Client: The target is a DUF4326 domain-containing protein from the Terrabacteria group. What chemical problem does its site pose?

Consultant: Glutamates and arginines lie among aromatic and aliphatic side chains, so an antibody must cover greasy patches while accommodating both charges. All structures and binding changes here are computational predictions, not measurements.

Client: The target sequence is: MQKVVNRRKDREEVYIGRGSKWGNPFKVGEHGAKGECVQLFTEWICRGEGRYLLNQLGELEGKTLGCYCAPKGGTDHTHRPWVCHGQVLLALLQHRRAKLSRRAAA

The starting antibody Fv is: VH: EVQLQQSGAELVKPGASVKLSCTASGFTVTSKYMHWVKQRPEQGLEWIGRILRKLGLLKYDPKFQGKATITADTSSNAAYLQLSSLTSEDTAVYFCARGPFQLYYWGQGTLVTVSS VL: DIVLTQSPASLAVSLGQRATISCRASESVSDIVSEYLHWYQQKPGQPPKLLIYRVSNLQSGIPTRFSGSGSRTDFTLTINPVEADDVATYYCQQSLDLPYAFGGGTKLEIK

Predicted complex (target, then binder):
């Protein structure tokens, strides 16, 4: 299972934090609480100005993601409540994998 | 303590423009999503649009495109709604509200009456 | 655009009884993160007040006799028991997709 790790503690294969195209543009404390900023990111990438990134999700497939917002030891989309936008990206990747597997089997 | 104080009632003529203000205390208005909502007399609520000024994010319901202009200003710590080319259909109470998704804080509303 | 249809448009309920208000969405209001359906109370001459957010979460300061339930397209606000202070119009609101939308409202009266 792919994970998002804290860049200060672990090595990532792809950086997804601020400054990257995968970064959450919504800042905790400024634009909302931590959970609200994850929900803002979801709206933004799924239905908003960031949705072009959905066509680029393949870049993240099979890779360890990294940011500064992940907890120590890393996390994934199975751990609720979500505190890191990386958990949204992992959920989108799992959804993408399920669709591709259905197409390959058909 | 979060408060949204809206400007006073407006009586305006058809064809004119009006600019409503919503002044925030307890937070910086340009760092939060600020929404505007219309309520005609004895009618329901209509979402007009929202702004997150610091990130340059601004969206309108298409039916208010060209009618409404939403802005926000750091020096006044206020959000604004300008309504142009006023008609009787614009007679309503206009609310400002703060929230990313749910509208947690609301102003008291500003009545705009368009009459000849 | 997502359209929210509330029913009934009005209802009268005796003090101490249960009121049930329905909100139906023309499309699912859920994504992989959450469900974006909220409930507001509005009394005459006042702005709306948030009661319930994300389907079933009670806003701070709201009595526990208010509750919300539902999923995807079908949602319910329940007031049990109804008290005199609950005379108001109730609105659902979606915040999944722009433009955001409100339901048409449900006016609650006491019999």

Consultant: Numbering is sequential along each chain. HC and LC mark the antibody's heavy and light chains; unmarked residues are the target's.

Client: What does HC S31L/HC L55F/LC D31F do?

Consultant: It is predicted to weaken binding. Originally, HC Ser31 meets Glu30, HC Leu55 lies against Phe26 and His31, and LC Asp31 grazes Thr42. The bulkier replacements may crowd the site, but this candidate has no reliable modelled structure to show that.

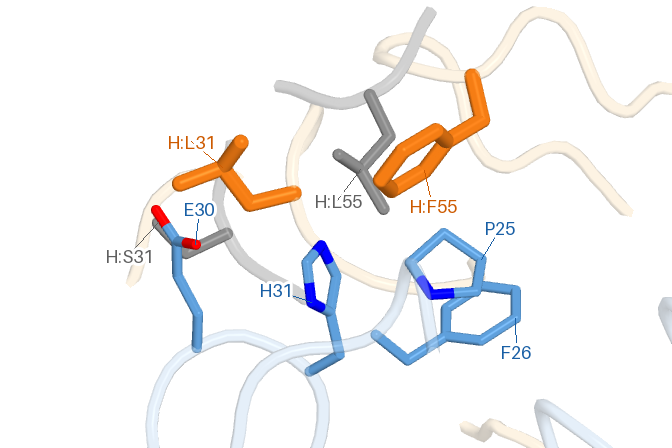
HC L55F/HC S31L near Pro25, Phe26, Glu30 and His31, with old side chains gray, new ones orange and target residues blue. In every panel, a dashed line is a polar contact in that particular model; some don't hold up in repeat predictions, and the text doesn't count them.

Client: And HC Y33H/HC K54D?

Consultant: The pair is predicted to strengthen binding and is carried forward. HC His33 keeps the tyrosine's contact with Leu40 but loses Phe26. HC Asp54 replaces a salt bridge to Glu30 with a nearby like charge, and contacts with Glu30, Ala91 and Gln39 fade elsewhere. These losses leave the gain unexplained.

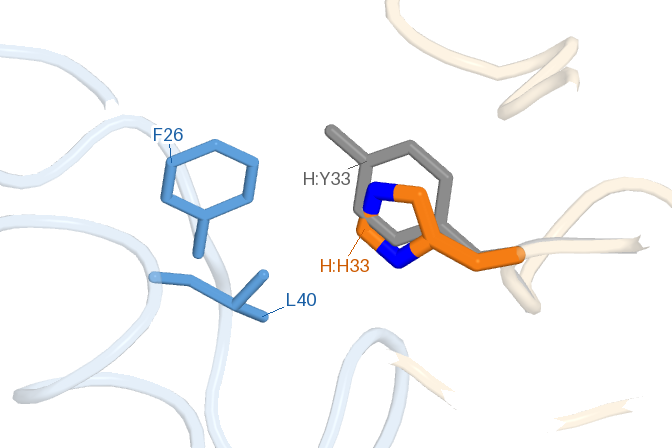
HC Y33H beside Phe26 and Leu40.

Client: What about HC L57F/LC V33A?

Consultant: This is predicted to boost binding, becoming the best design so far. HC Leu57 touched only Phe26; phenylalanine also reaches Trp44 and Glu49. LC Ala33 preserves valine's contacts with Thr42 and Trp82 and its backbone hydrogen bond to Arg80. A broad ring plausibly suits the aromatic patch, though either substitution could contribute.

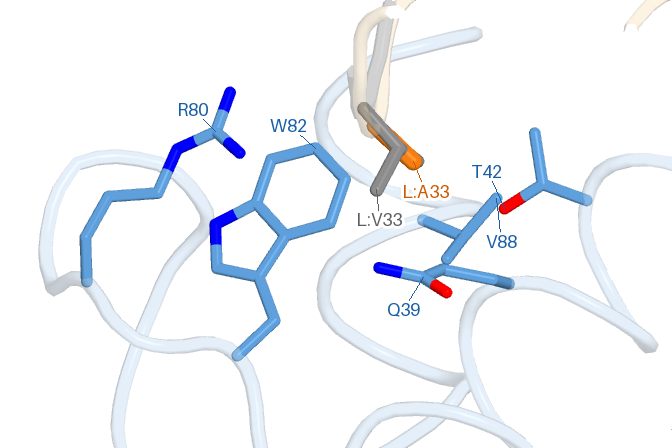
LC V33A among Gln39, Thr42, Arg80, Trp82 and Val88.

Client: How does HC L52P/HC Y104R/LC S34T fare?

Consultant: It is predicted to weaken binding sharply. Beforehand, HC Leu52 covers Phe26 and His31, HC Tyr104 hydrogen-bonds to Glu36, and LC Ser34 skims Gln39. Proline might distort its loop, but with no dependable structure afterward, the cause stays open.

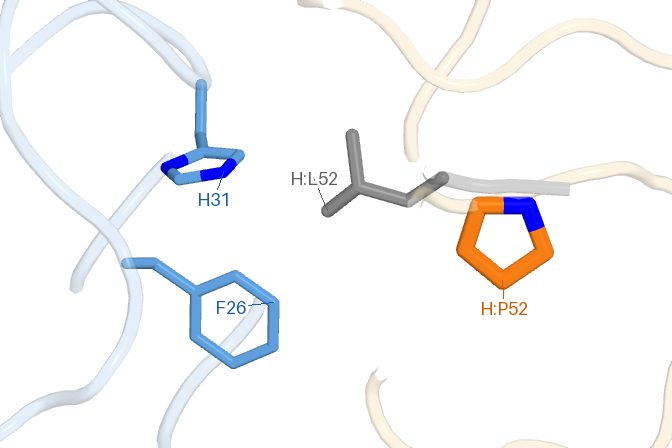
HC L52P beside Phe26 and His31.

Client: What happens with LC S34A?

Consultant: Binding is predicted to strengthen, so alanine stays. Where serine only brushed Gln39, alanine settles against it. A small nonpolar group probably fits better here, with no hydroxyl needing a partner.

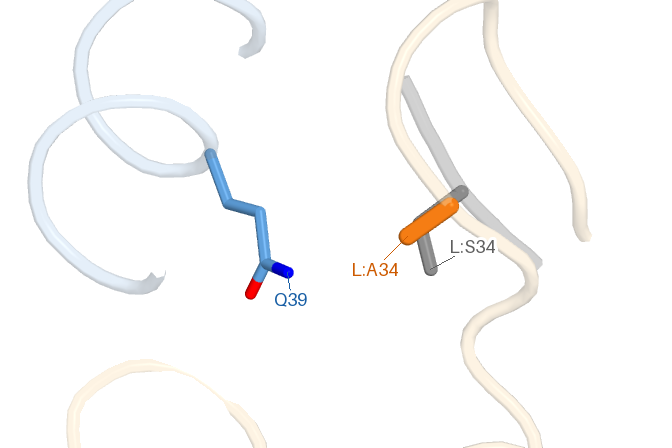
LC S34A beside Gln39.

Client: And LC D31S/LC Y36N/LC Y100F?

Consultant: Together they are predicted to diminish binding greatly. In the best design so far, LC Asp31 touches Thr42 and forms a salt bridge with Arg47; serine merely grazes Arg47. LC Asn36 swaps tyrosine's packing against Gln39 for a hydrogen bond, while LC Phe100 lacks the hydroxyl that bonded to Glu43. LC Asp97 picks up a salt bridge to Arg47, apparently without making up the losses.

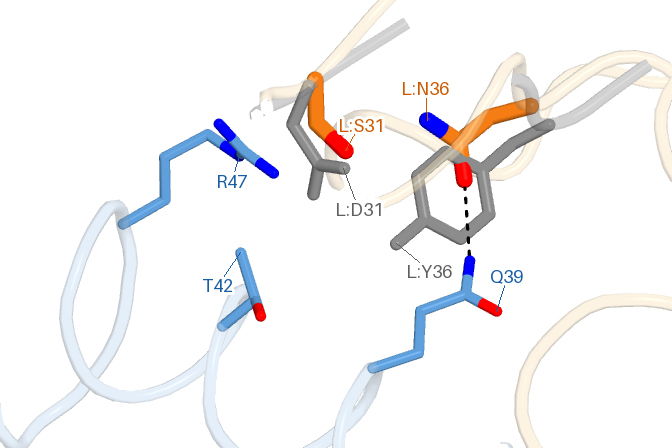
LC D31S/LC Y36N near Gln39, Thr42 and Arg47.

Client: What does LC R54Y do?

Consultant: It is predicted to weaken binding. Arginine hardly reached Gln39, whereas tyrosine leans on it and hydrogen-bonds to it. However, LC Ala34 loses its own contact with Gln39, suggesting that the ring disrupts a better arrangement.

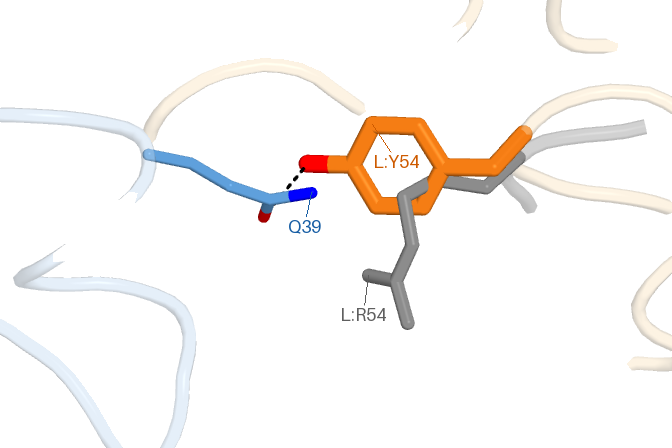
LC R54Y beside Gln39.

Client: How about LC L98F?

Consultant: That is predicted to boost binding and is kept. Leucine made no lasting contact, but phenylalanine rests against Glu43, and neighbouring LC Asp97 now lies against Arg47. The longer reach of the ring may let it cover the glutamate's carbon stem.

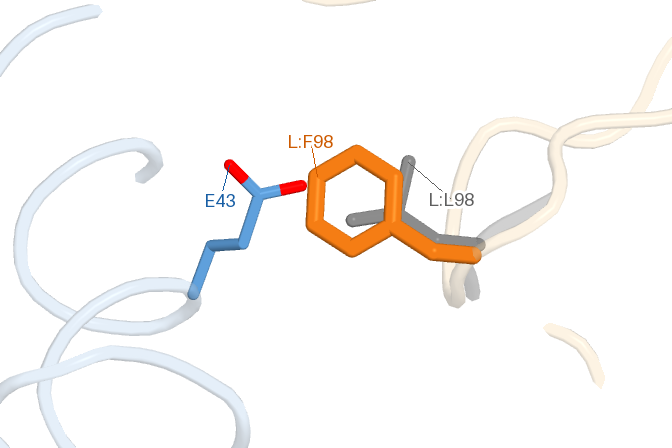
LC L98F beside Glu43.

Client: And LC D97N?

Consultant: Predicted binding is essentially unchanged, so it is set aside. The aspartate's contact with Arg47 dwindles to a light touch with asparagine, suggesting that this charge contributes little.

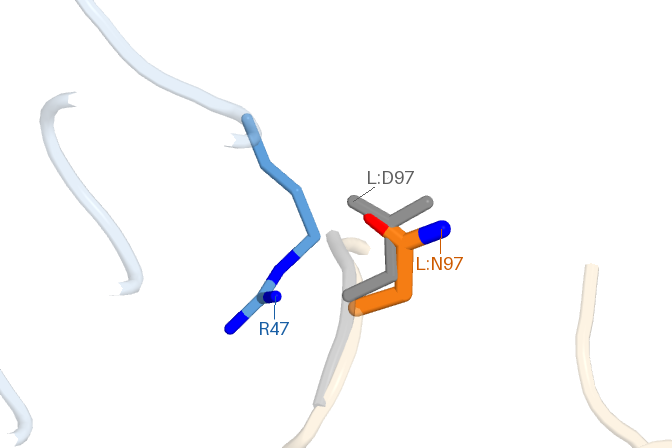
LC D97N beside Arg47.

Client: What about LC L37M?

Consultant: It is predicted to leave binding about the same and is not adopted. Neither side chain steadily touches the target, and a new contact between LC Arg54 and Gln39 brings no evident benefit.

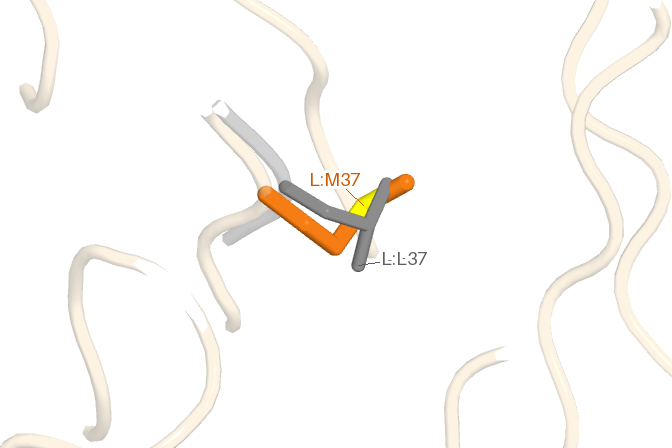
LC L37M, with no target residue close enough to draw.

Client: And HC T28S?

Consultant: No real change in binding is predicted, so threonine remains. Neither residue holds a target contact, which probably makes the methyl group dispensable.

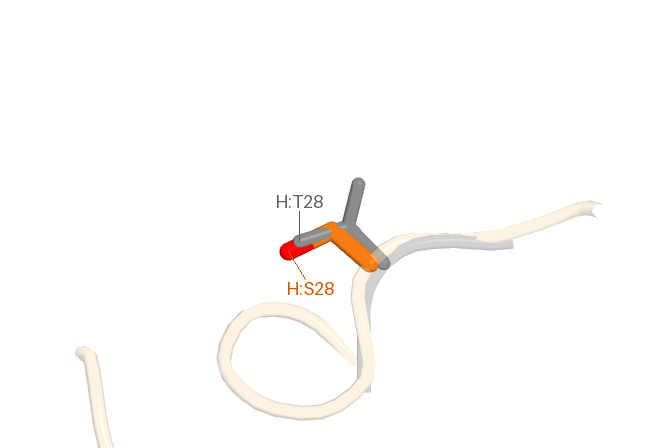
HC T28S, with no target residue near enough to show.

Client: How does HC R50K/LC L96F fare?

Consultant: This candidate is predicted to diminish binding. HC Arg50 forms a salt bridge with Glu43, which lysine scarcely reaches. LC Phe96 retains leucine's packing and backbone hydrogen bond with Arg47. Elsewhere, LC Asp97 loses Arg47, while LC Tyr36 and LC Arg54 gain contact with Gln39. I suspect arginine's longer, forked tip matters, though the substitutions are not separated.

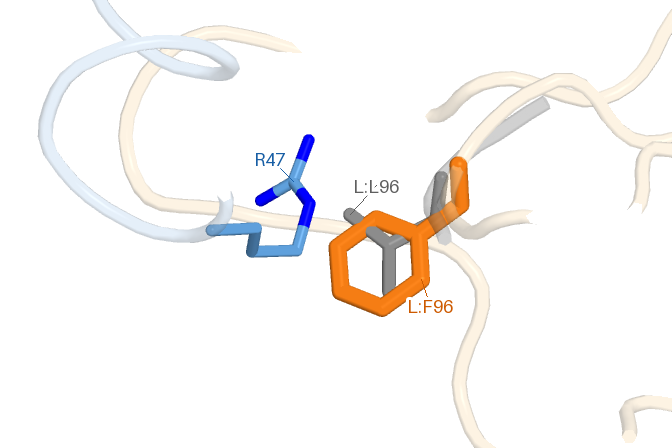
LC L96F beside Arg47.

Client: What happens with LC F98P?

Consultant: Binding is predicted to weaken severely. The ring's contact with Glu43 disappears, as do those of LC Ala34 with Gln39 and LC Asp97 with Arg47. Leucine also lacked contact here, so proline may do additional harm by constraining the backbone.

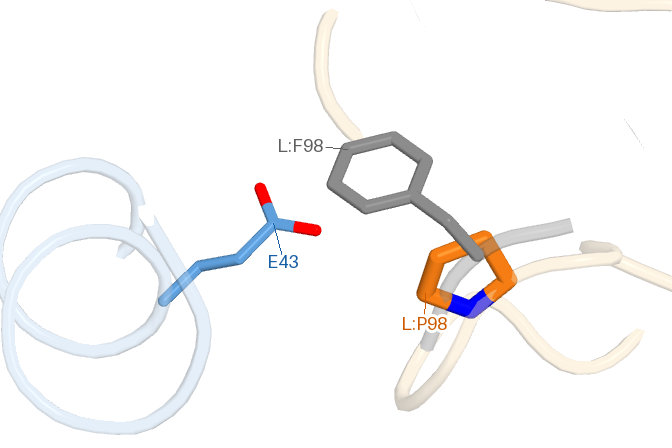
LC F98P beside Glu43.

Client: And HC S31L/HC F101Q?

Consultant: Predicted binding holds about level, and neither is kept. HC Leu31, like serine, skims Glu30 and His31. HC Gln101 gives up phenylalanine's contact with Leu40 but stays against Gln39 and Glu43, hydrogen-bonding to both. HC Asp54 gains a hydrogen bond to His31, while LC Asp31 loses Thr42 and LC Ala34 loses Gln39. Polar gains may offset lost packing.

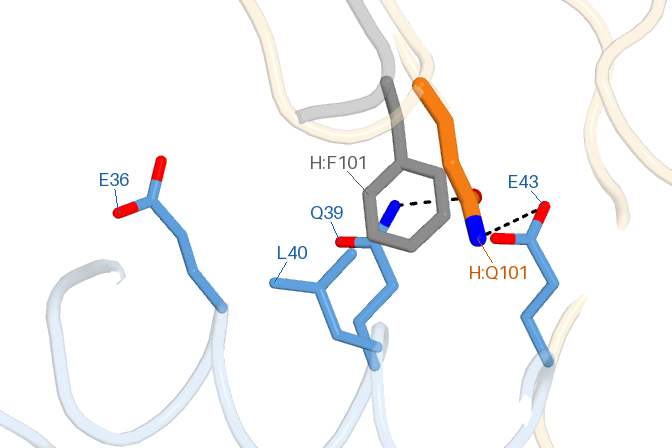
HC F101Q among Glu36, Gln39, Leu40 and Glu43.

Client: What about HC T28S/LC D97N/LC Y100H?

Consultant: The combination is predicted to strengthen binding, and all three are carried forward. HC Ser28 remains out of contact, LC Asn97 loosens the contact with Arg47, and LC His100 loses tyrosine's hydrogen bond to Glu43. The first two were neutral individually, which points to histidine or a combined effect. The contacts don't explain the gain, but that hydrogen bond appears expendable.

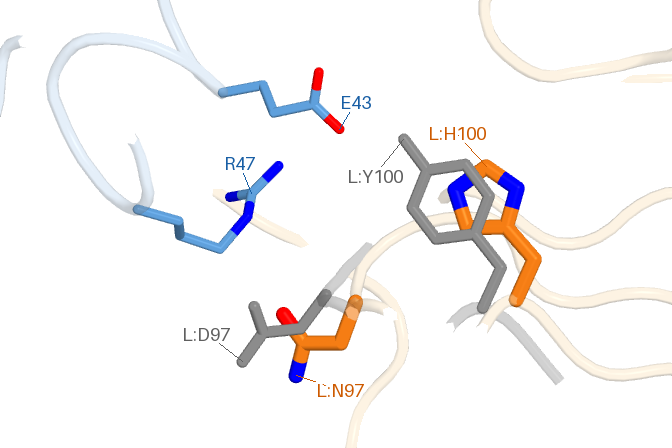
LC D97N/LC Y100H near Glu43 and Arg47.

Client: And HC L55V/LC Y36F/LC R54F?

Consultant: This is predicted to diminish binding substantially. Shorter than leucine, HC Val55 keeps His31 but loses Phe26. LC Phe36 abandons tyrosine's contact with Gln39 and just brushes Arg47. LC Phe54 presses against Gln39, which arginine only grazed, echoing the unfavorable tyrosine there. Any of them could contribute.

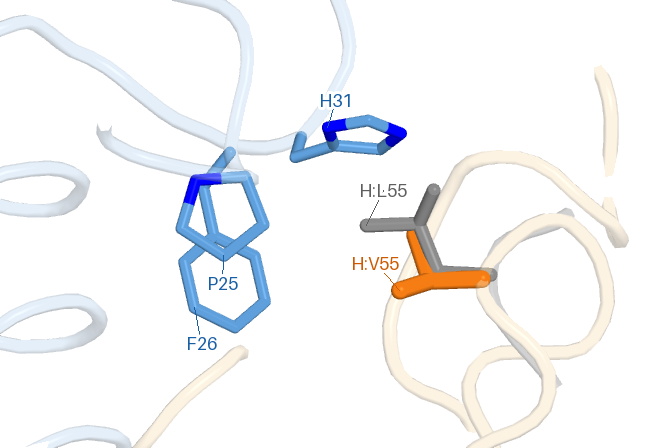
HC L55V near Pro25, Phe26 and His31.

Client: What does HC D54N/HC Y104M do?

Consultant: It is predicted to leave binding much as it was and is not retained. HC Asn54 removes the like charge beside Glu30, and HC Lys32 gains a hydrogen bond to the Gly29 backbone. Meanwhile, HC Met104 loses tyrosine's packing and hydrogen bond with Glu36. The effects may cancel, or each may be small.

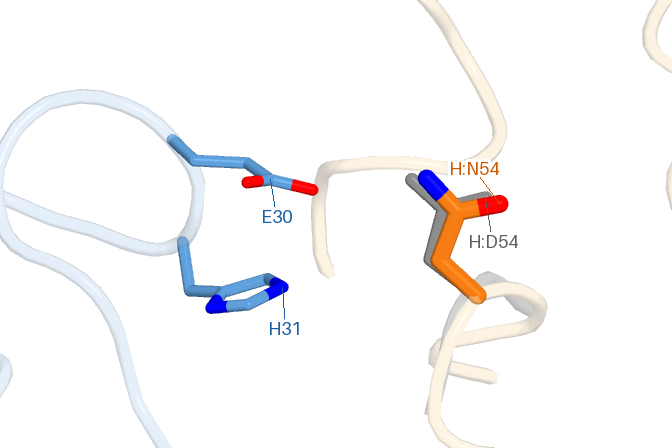
HC D54N beside Glu30 and His31.

Client: Which design is best overall?

Consultant: The one carrying HC T28S/HC Y33H/HC K54D/HC L57F/LC V33A/LC S34A/LC D97N/LC L98F/LC Y100H. It is predicted to bind far more strongly than the start, with a confidently modelled interface.

Its sequence is: VH: EVQLQQSGAELVKPGASVKLSCTASGFSVTSKHMHWVKQRPEQGLEWIGRILRDLGFLKYDPKFQGKATITADTSSNAAYLQLSSLTSEDTAVYFCARGPFQLYYWGQGTLVTVSS VL: DIVLTQSPASLAVSLGQRATISCRASESVSDIAAEYLHWYQQKPGQPPKLLIYRVSNLQSGIPTRFSGSGSRTDFTLTINPVEADDVATYYCQQSLNFPHAFGGGTKLEIK

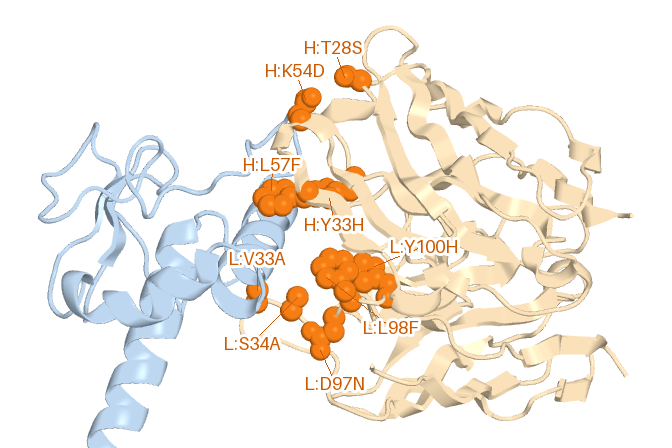
The final complex, with the target pale blue, the binder pale orange and side chains that differ from the start as orange spheres.

Client: So what does this target want from a binder?

Consultant: The predictions favor nonpolar cover over Phe26, from HC Leu52, HC Leu55 and an aromatic HC Phe57 that extends to Trp44. Around Glu43, they favor a salt bridge from HC Arg50 and a ring at LC Phe98. Gln39 suits small LC Ala34 alongside LC Tyr36, with HC Phe101 nearby, although glutamine seems tolerable in place of that phenylalanine. Arg47 pairs with LC Asp31 and LC Leu96, while LC Ile32 and LC Ala33 meet Trp82 and bond to Arg80 through their backbones.

The best-supported things to avoid are proline at LC 98 and tyrosine at LC 54. Evidence from combined substitutions also cautions against proline at HC 52, shortening HC Arg50 or HC Leu55, and replacing LC Asp31 or LC Tyr36. Extra hydrogen bonds alone do not guarantee stronger predicted binding; they seem of little use when neighbouring packing is lost.